Mutational analysis of a minibinder against a Rhizoctonia solani carboxylic ester hydrolase

The starting design is a 79-residue minibinder that lies across a largely hydrophobic surface of a carboxylic ester hydrolase from Rhizoctonia solani. All structures and outcomes described here are computed, and none is measured.

Target sequence: MAFKTAFSVTISAAMIHVAHSVDNCSALFSESKILIPNLNPYVARGYEAGTTFSTADASPAYNTPVPDLIEFCRFGAEYNTSTTSKFRFEIWMPSAEKWNGRFAFVGNGGDAGGVNYPDMGIPLSKYGFAVASTDGGHNG

Starting design: MPERQRELLEGRPNVYWYDPEAAPDAAANGDALVTFRSGEGRPFPLSLREASALLAVVFGPEEVKEAFGLPPDLDLTRP

Predicted structure:
């Protein structure tokens, strides 16, 4: 058998599944640009169940790590509203199996600006929503 | 809106959700901006069609159209 990959077929089930979480998540990076031509994605990444999420790019108001997440897909993009203004948003999505069929939005406190990562966790992990948040702060 | 999901989210002041029954005109062809339940600030920057197209990459286009009450012949795989 010329398959370094029988081990990769049998390992494929184990190793590939562990290394990637939500099906088609990474495809969003290229597909979003096709589906929404003025969109500038910066992340399309699957996360394993049990992740505590944090990112250095979180605003100080929203930089608390987000614990005990289910397996999910993190999609983030920017959308220009003019030559000098833009919105950043993220959508976090459970697997298709765990999705409750609903789309939730998490707002921010107005003057803080930034994606509200801490409040995205429970709707996603406990209730199975696809969850969006924006940086909302165009106080630029 | 399922009452069980609303009750489970009660007490989270910044969480809103899209309800196709509350905005049936927006669901007719997906052209309106995504609008969340009252009390939210600015609308989400994508149309319902655009948001649905992104979700469809992960959840499947037929599942998203059914969940959001979008027309069955709407093609979420193209702009």
């Amino acid at each position: 058998m010329a398959f370094k990959t029988a081990f990769s077929v049998t390992i494929s089930a184990a190793m590939i599944h562990v290394a990637h979480s939500v099906d088609n998540c990474s495809a969003l990076f290229s597909e979003s640009k096709i589906l929404i031509p003025n969109l500038n994605p910066y992340v399309a990444r699957g996360y394993e169940a049990g992740t505590t999420f944090s990112t250095a790019d979180a605003s100080p108001a929203y930089n608390t790590p987000v614990p005990d997440l289910i397996e999910f897909c993190r999609f983030g993009a920017e959308y220009n509203t003019s030559t000098t203004s833009k919105f950043r948003f993220e959508i976090w999505m459970p697997s298709a199996e765990k999705w409750n069929g609903r789309f939730a939005f998490v707002g921010n406190g107005g003057d803080a600006g930034g994606v509200n990562y801490p409040d995205m966790g429970i709707p996603l992990s406990k209730y199975g929503f696809a969850v969006a948040s924006t940086d909302g702060g165009h106080n630029g | 809106m399922p009452e069980r999901q609303r009750e489970l989210l009660e007490g989270r002041p910044n969480v809103y959700w899209y309800d196709p029954e509350a905005a049936p005109d927006a669901a007719a062809n997906g052209d309106a901006l995504v609008t969340f339940r009252s009390g939210e600030g600015r609308p989400f920057p994508l149309s319902l069609r655009e948001a649905s197209a992104l979700l469809a990459v992960v959840f499947g286009p037929e599942e998203v159209k059914e969940a959001f009450g979008l027309p069955p012949d709407l093609d979420l795989t193209r702009p």

The binder's first strand and flanking loops, from N14 to Y18, form backbone hydrogen bonds with target G107, F105 and F103. Its first helix rests near target R102, Y127 and F129, and the loop carrying F44 covers target F89, I91 and T134. The third helix runs from target L28, L35 and I36 to M93 and F103, while the fourth meets target W99. Each candidate is compared with the baseline, the best design up to that point, and all mutations are in the binder.

Candidate 1. Once F44I and P79F are in the sequence, predicted affinity is much lower, and no reliable complex emerges. Loop residue F44 normally covers target F89, I91, F105, A132 and T134, while the terminal P79 only grazes target I34 and L35. Isoleucine may be too small to replace the ring, but the mutations are not tested separately. The starting design remains the baseline.

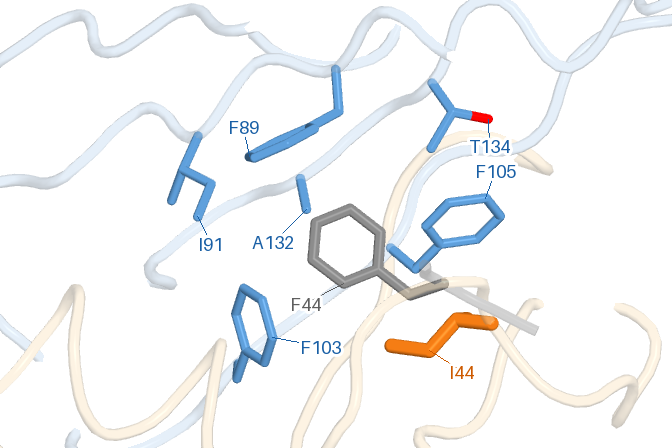
F44I overlaid on the baseline pose near target F89, I91 and F105, with the old side chain gray, the new one orange and target residues blue. These views use one predicted model apiece and draw its polar contacts as dashes; a bond that most other predictions lack is treated as absent in the text.

Candidate 2. For binding to the target, L54Q is predicted to be very harmful and is discarded. L54, in the third helix, sits against target L28, S32, I36 and F75. The variant has no dependable pose, plausibly because a polar amide gives up its water in this mostly nonpolar pocket without adequate compensation.

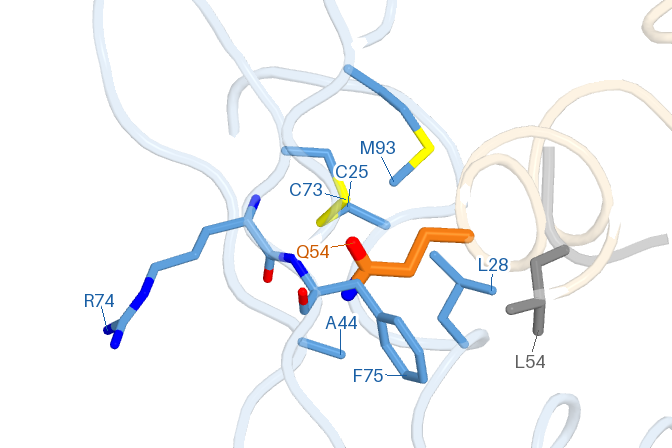
L54Q overlaid on the baseline pose near target L28, F75 and M93.

Candidate 3. Against the target, L9M makes for an essentially unchanged binder in the model. The first-helix leucine contacts target Y127 and F129, whereas the more flexible methionine holds no stable contact. Binder L8 now reaches target F129, which may offset the loss. The baseline stands.

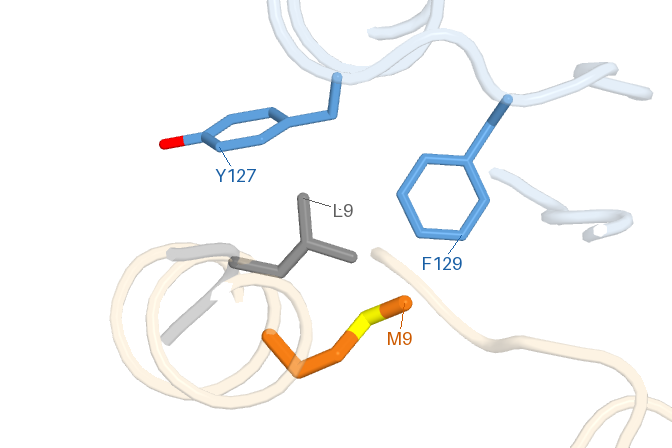
L9M with target Y127 and F129.

Candidate 4. For N14Q with V58A, the predicted binding outlook is likely neutral, and neither is kept. Loop residue N14 lies against target G107 and shares a backbone hydrogen bond with it, but glutamine retains neither interaction. In the third helix, alanine still touches target M93, as valine does. Binder R12 and V15 also lose target I122 and P123, respectively, suggesting that this edge of the interface has some slack.

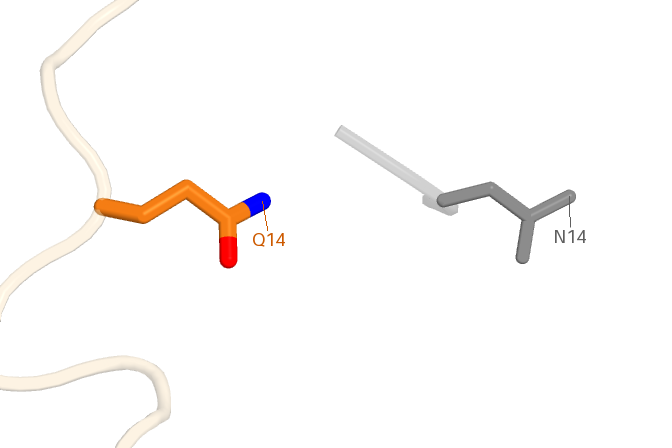
N14Q, with the old binder overlaid on the new pose.

Candidate 5. Calculations indicate that L9F is neutral toward complex formation. The larger ring keeps the leucine's contacts with target Y127 and F129 and adds P123, while binder R12 gains a salt bridge to target D119. These additions bring no clear predicted benefit, and the baseline is retained.

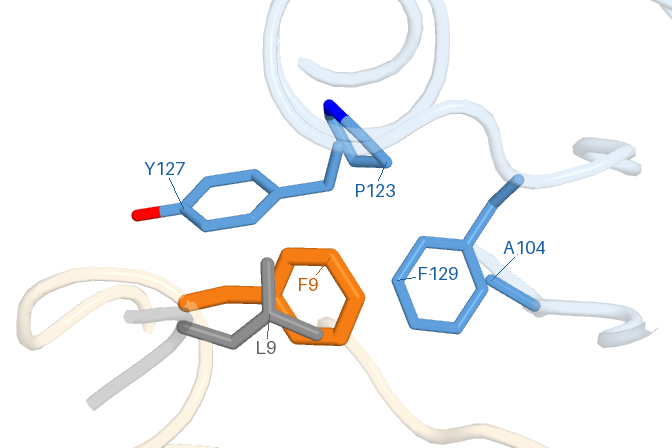
L9F with target P123, Y127 and F129.

Candidate 6. With A53L in the sequence, affinity is expected to fall sharply, so the mutation is dropped. A53, in the third helix, rests on target L35, and the leucine variant cannot be placed with confidence. A methyl group probably suits this close approach, where a longer side chain would push the helix away.

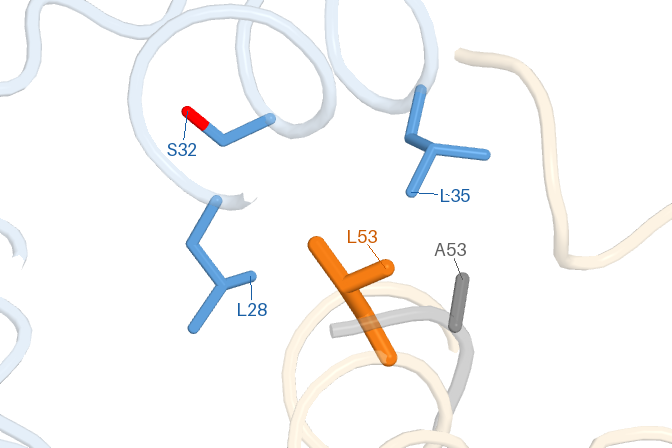
A53L overlaid on the baseline pose near target L28, S32 and L35.

Candidate 7. For predicted binding, L8K and Y16A together are inconsequential and are not adopted. Lysine preserves the first-helix contact with target Y127, presumably through its aliphatic stem, and adds a backbone hydrogen bond. In the first strand, alanine keeps the hydrogen bond that Y16 makes to target F105, consistent with a main-chain interaction that needs no ring.

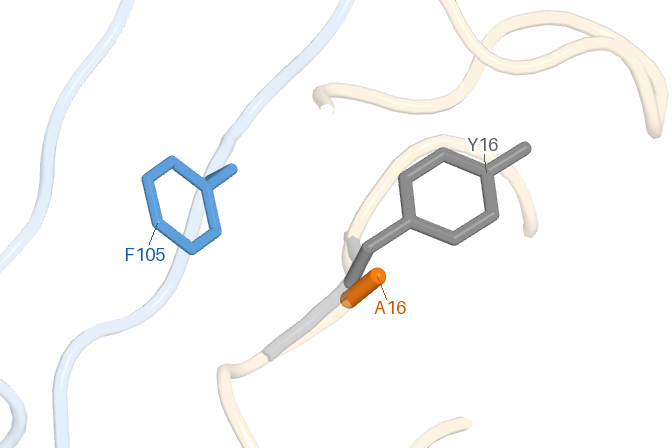
Y16A with target F105.

Candidate 8. V15A makes for a binder of about the same predicted strength. This first-strand valine contacts target V106 and P123, whereas alanine only brushes target F105 and V106. The lost packing appears dispensable, although a new salt bridge from binder R12 to target D119 may compensate. The baseline is unchanged.

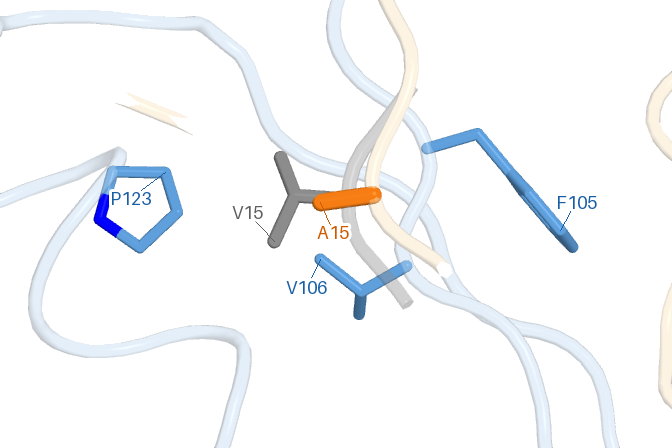
V15A with target F105, V106 and P123.

Candidate 9. The computed outlook for V57T is strongly negative, and it is rejected. V57, in the third helix, leans on target L28 and has a backbone hydrogen bond with target N24. Threonine has nearly the same shape, yet no convincing complex forms. Exchanging a methyl for a hydroxyl may spoil the nonpolar contact or destabilize the helix.

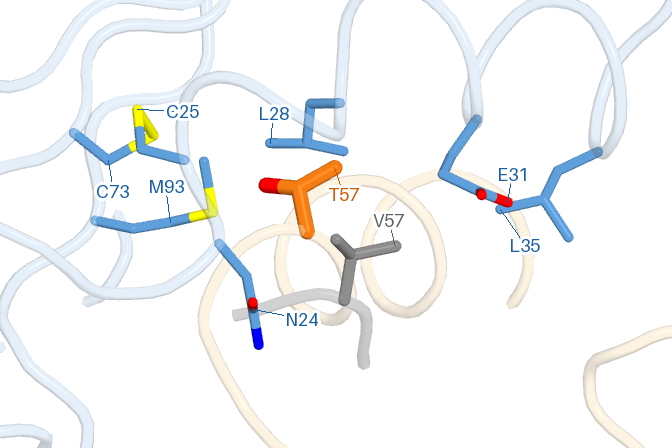
V57T overlaid on the baseline pose near target N24, L28 and L35.

Candidate 10. Calculations indicate that R42E neither favors nor disfavors the complex. The arginine, in the third strand, has no persistent target contact, and glutamate only skims target F105 and G136. The charge reversal is probably tolerated because the residue is so little engaged. The baseline keeps arginine.

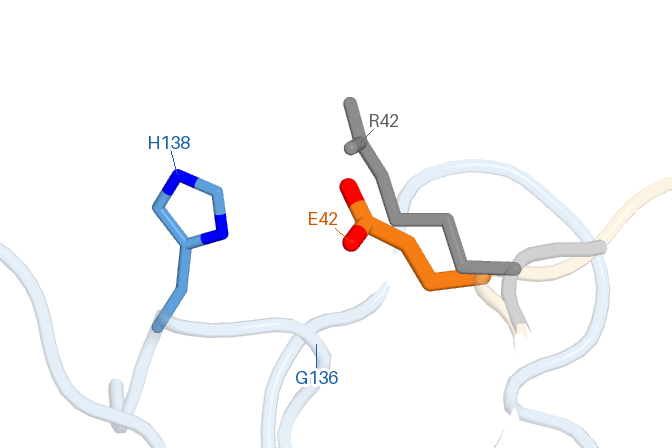
R42E with target G136 and H138.

Candidate 11. Once R78Q is in the sequence, predicted affinity is about the same. Both side chains make only glancing contact with target L35 from the C-terminal loop, so the positive charge seems to contribute little. The mutation is not carried forward.

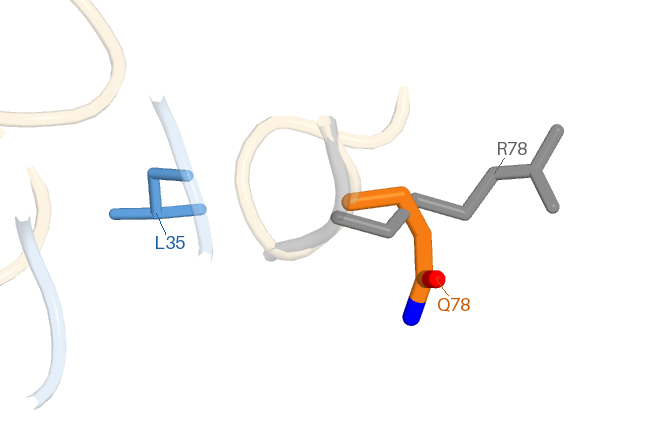
R78Q with target L35.

Candidate 12. For binding to the target, L8M with R78M is predicted to make little difference. M8 takes over the leucine's contact with target Y127, as suits a nonpolar residue of similar size, and M78 remains marginal to target L35. Binder R12 gains the salt bridge to target D119, while binder P45 loses target T134. The baseline holds.

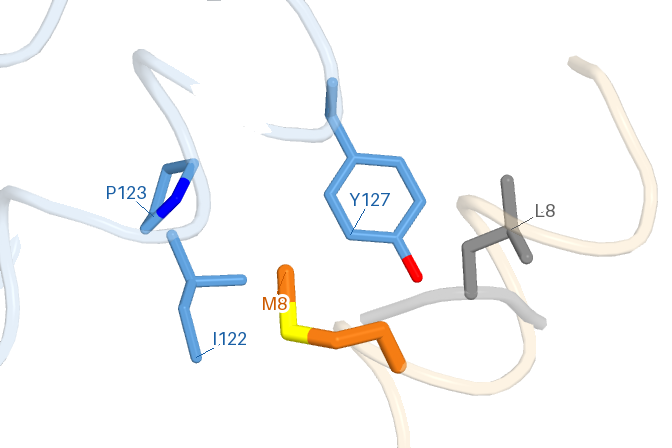
L8M with target I122, P123 and Y127.

Candidate 13. Against the target, L55R makes for a far worse predicted binder and is set aside. L55, in the third helix, contacts target M93 and F103, and the arginine variant yields no trustworthy pose. A long, charged side chain is likely hard to bury against these hydrophobic residues.

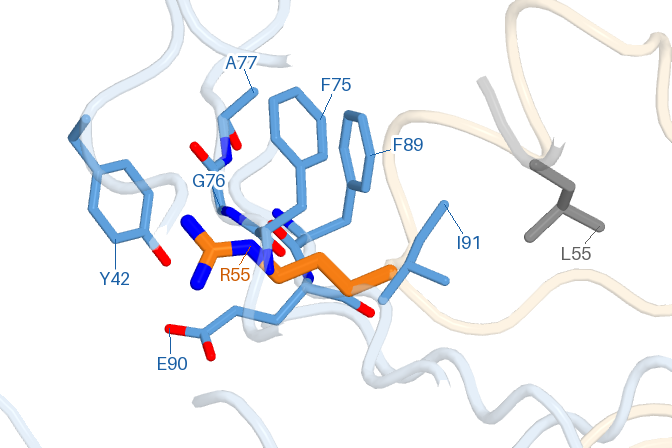
L55R overlaid on the baseline pose near target F75, F89 and I91.

Candidate 14. For L9F with L76I, the modelled binding outlook is likely neutral. F9 again extends the contact with target Y127 and F129 to P123. In the C-terminal loop, isoleucine, like leucine, scarcely reaches target L35, so the change in branching has little to act on. Neither mutation is retained.

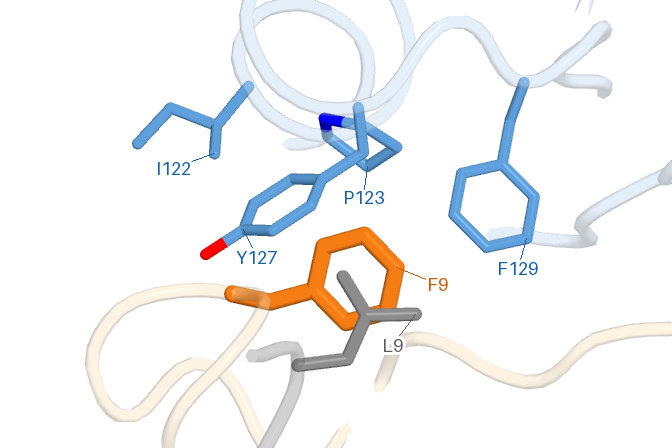
L9F with target I122, P123, Y127 and F129.

Candidate 15. Calculations indicate that P2K and E63A are jointly neutral toward complex formation. Near the N-terminus, lysine gives up the proline's contact with target R102, perhaps through like-charge repulsion, while binder Q5 gains packing against that arginine. Position 63, in the fourth helix, stays at the fringe of target W99. The baseline is kept.

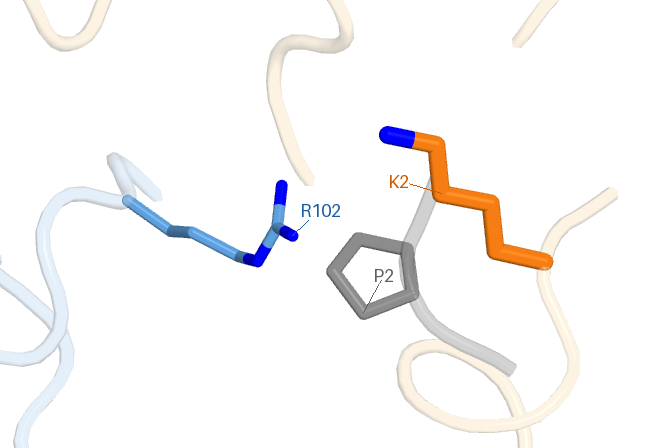
P2K with target R102.

Candidate 16. With R78K in the sequence, affinity is expected to be essentially unchanged. Lysine preserves the charge and the faint contact with target L35. Elsewhere, binder R42 forms a hydrogen bond to the backbone of target G136, and binder F44 and P45 lose target T134, shifts that the mutated residue's contacts do not explain. The baseline stays.

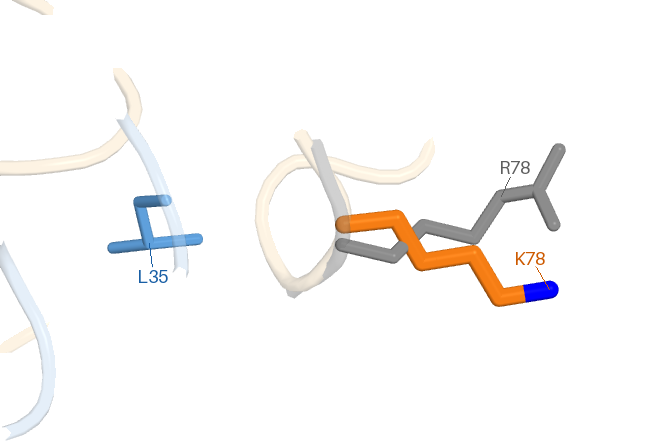
R78K with target L35.

Candidate 17. For binding to the target, T35F is predicted to be beneficial. The threonine, in the second strand, has no lasting target contact, whereas phenylalanine lies on target F103, A104 and F105. Its neighbor F36 withdraws from target F103 and A104, while binder L33 and R42 gain target F103 and F105, respectively. The new ring probably covers this aromatic stretch better than the previous arrangement does. This design becomes the baseline.

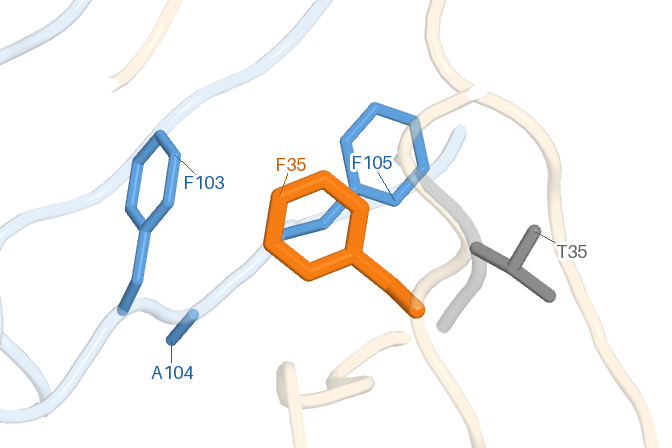
T35F with target F103, A104 and F105, the old binder overlaid on the new pose.

Candidate 18. L55E makes for a much weaker binder in the predictions and is not kept. In the current baseline, L55 contacts target I91, M93 and F103, and with glutamate no credible pose is found. Since arginine fares similarly, the site appears to need a nonpolar residue and to resist charge of either sign.

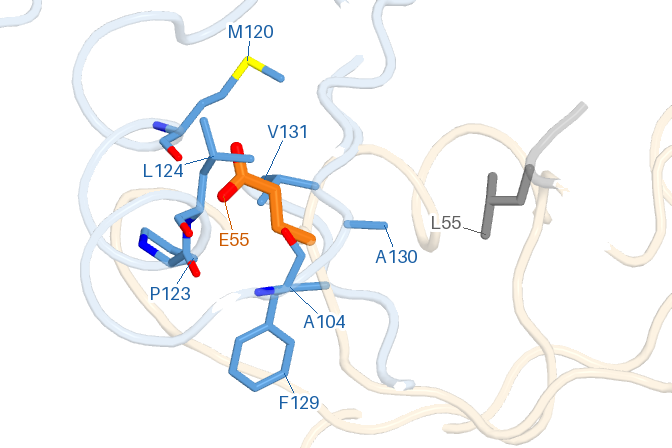
L55E overlaid on the baseline pose near target A104, F129 and A130.

Candidate 19. For R4W with R42E, the predicted binding outlook is likely positive. R4, in the first helix, has no consistent target contact, but tryptophan settles against target R102, Y127 and F129, where its indole is well suited to both cationic and aromatic neighbors. E42 touches target F105, as R42 does. Binder E7 gains a salt bridge to target K126 and a hydrogen bond to target Y127, while binder M1, N14 and L33 lose contacts with target R102, D119 and F103, respectively. The earlier neutral result for R42E points toward W4, but it comes from a different baseline and W4 is never tested alone. Both mutations are kept.

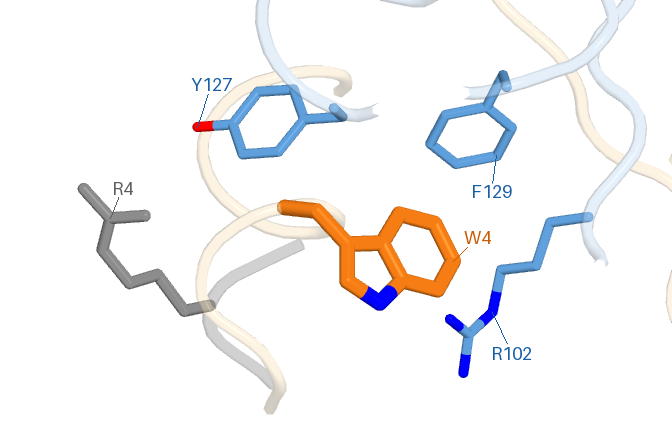
R4W with target R102, Y127 and F129, the old binder overlaid on the new pose.

The best design overall is candidate 19, which carries R4W, T35F and R42E. It is predicted to bind far better than the starting design, with a confidently modelled interface.

Final design: MPEWQRELLEGRPNVYWYDPEAAPDAAANGDALVFFRSGEGEPFPLSLREASALLAVVFGPEEVKEAFGLPPDLDLTRP

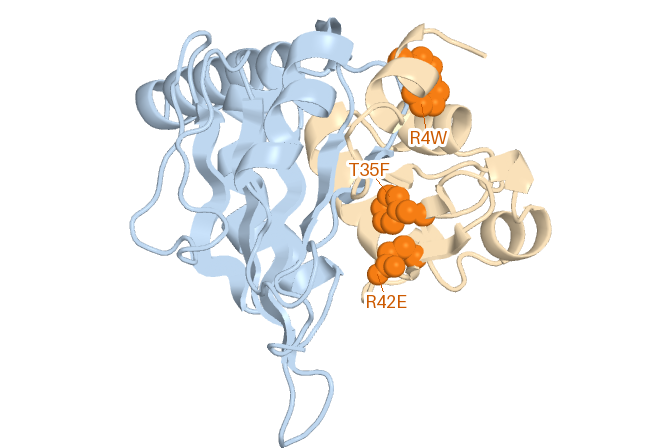
The final complex, with the target pale blue, the binder pale orange and side chains that differ from the start as orange spheres.

For this target, the predictions favor a closely fitted, nonpolar third helix in the binder: leucine at position 54 against target L28, I36 and F75, leucine at 55 against target M93 and F103, valine at 57 against target L28, and a small residue at 53 facing target L35. They disfavor polar groups at 54 and 57, charge at 55 and added bulk at 53. Binder F44 is best preserved, although that evidence comes from a double mutation. Binder F59, V64 and F68 around target W99 persist throughout but are untested.

The predictions also favor aromatic side chains that reach the target's own rings: phenylalanine at binder position 35 on target F103 to F105 and, less certainly, tryptophan at 4 beside target R102, Y127 and F129, accompanied by binder E7 pairing with target K126. Backbone pairing with target F103 and F105 persists alongside these contacts. The substitutions tried at binder positions 8, 9, 15, 16 and 78 leave predicted binding about the same, so an added contact at such sites is not in itself evidence of improvement.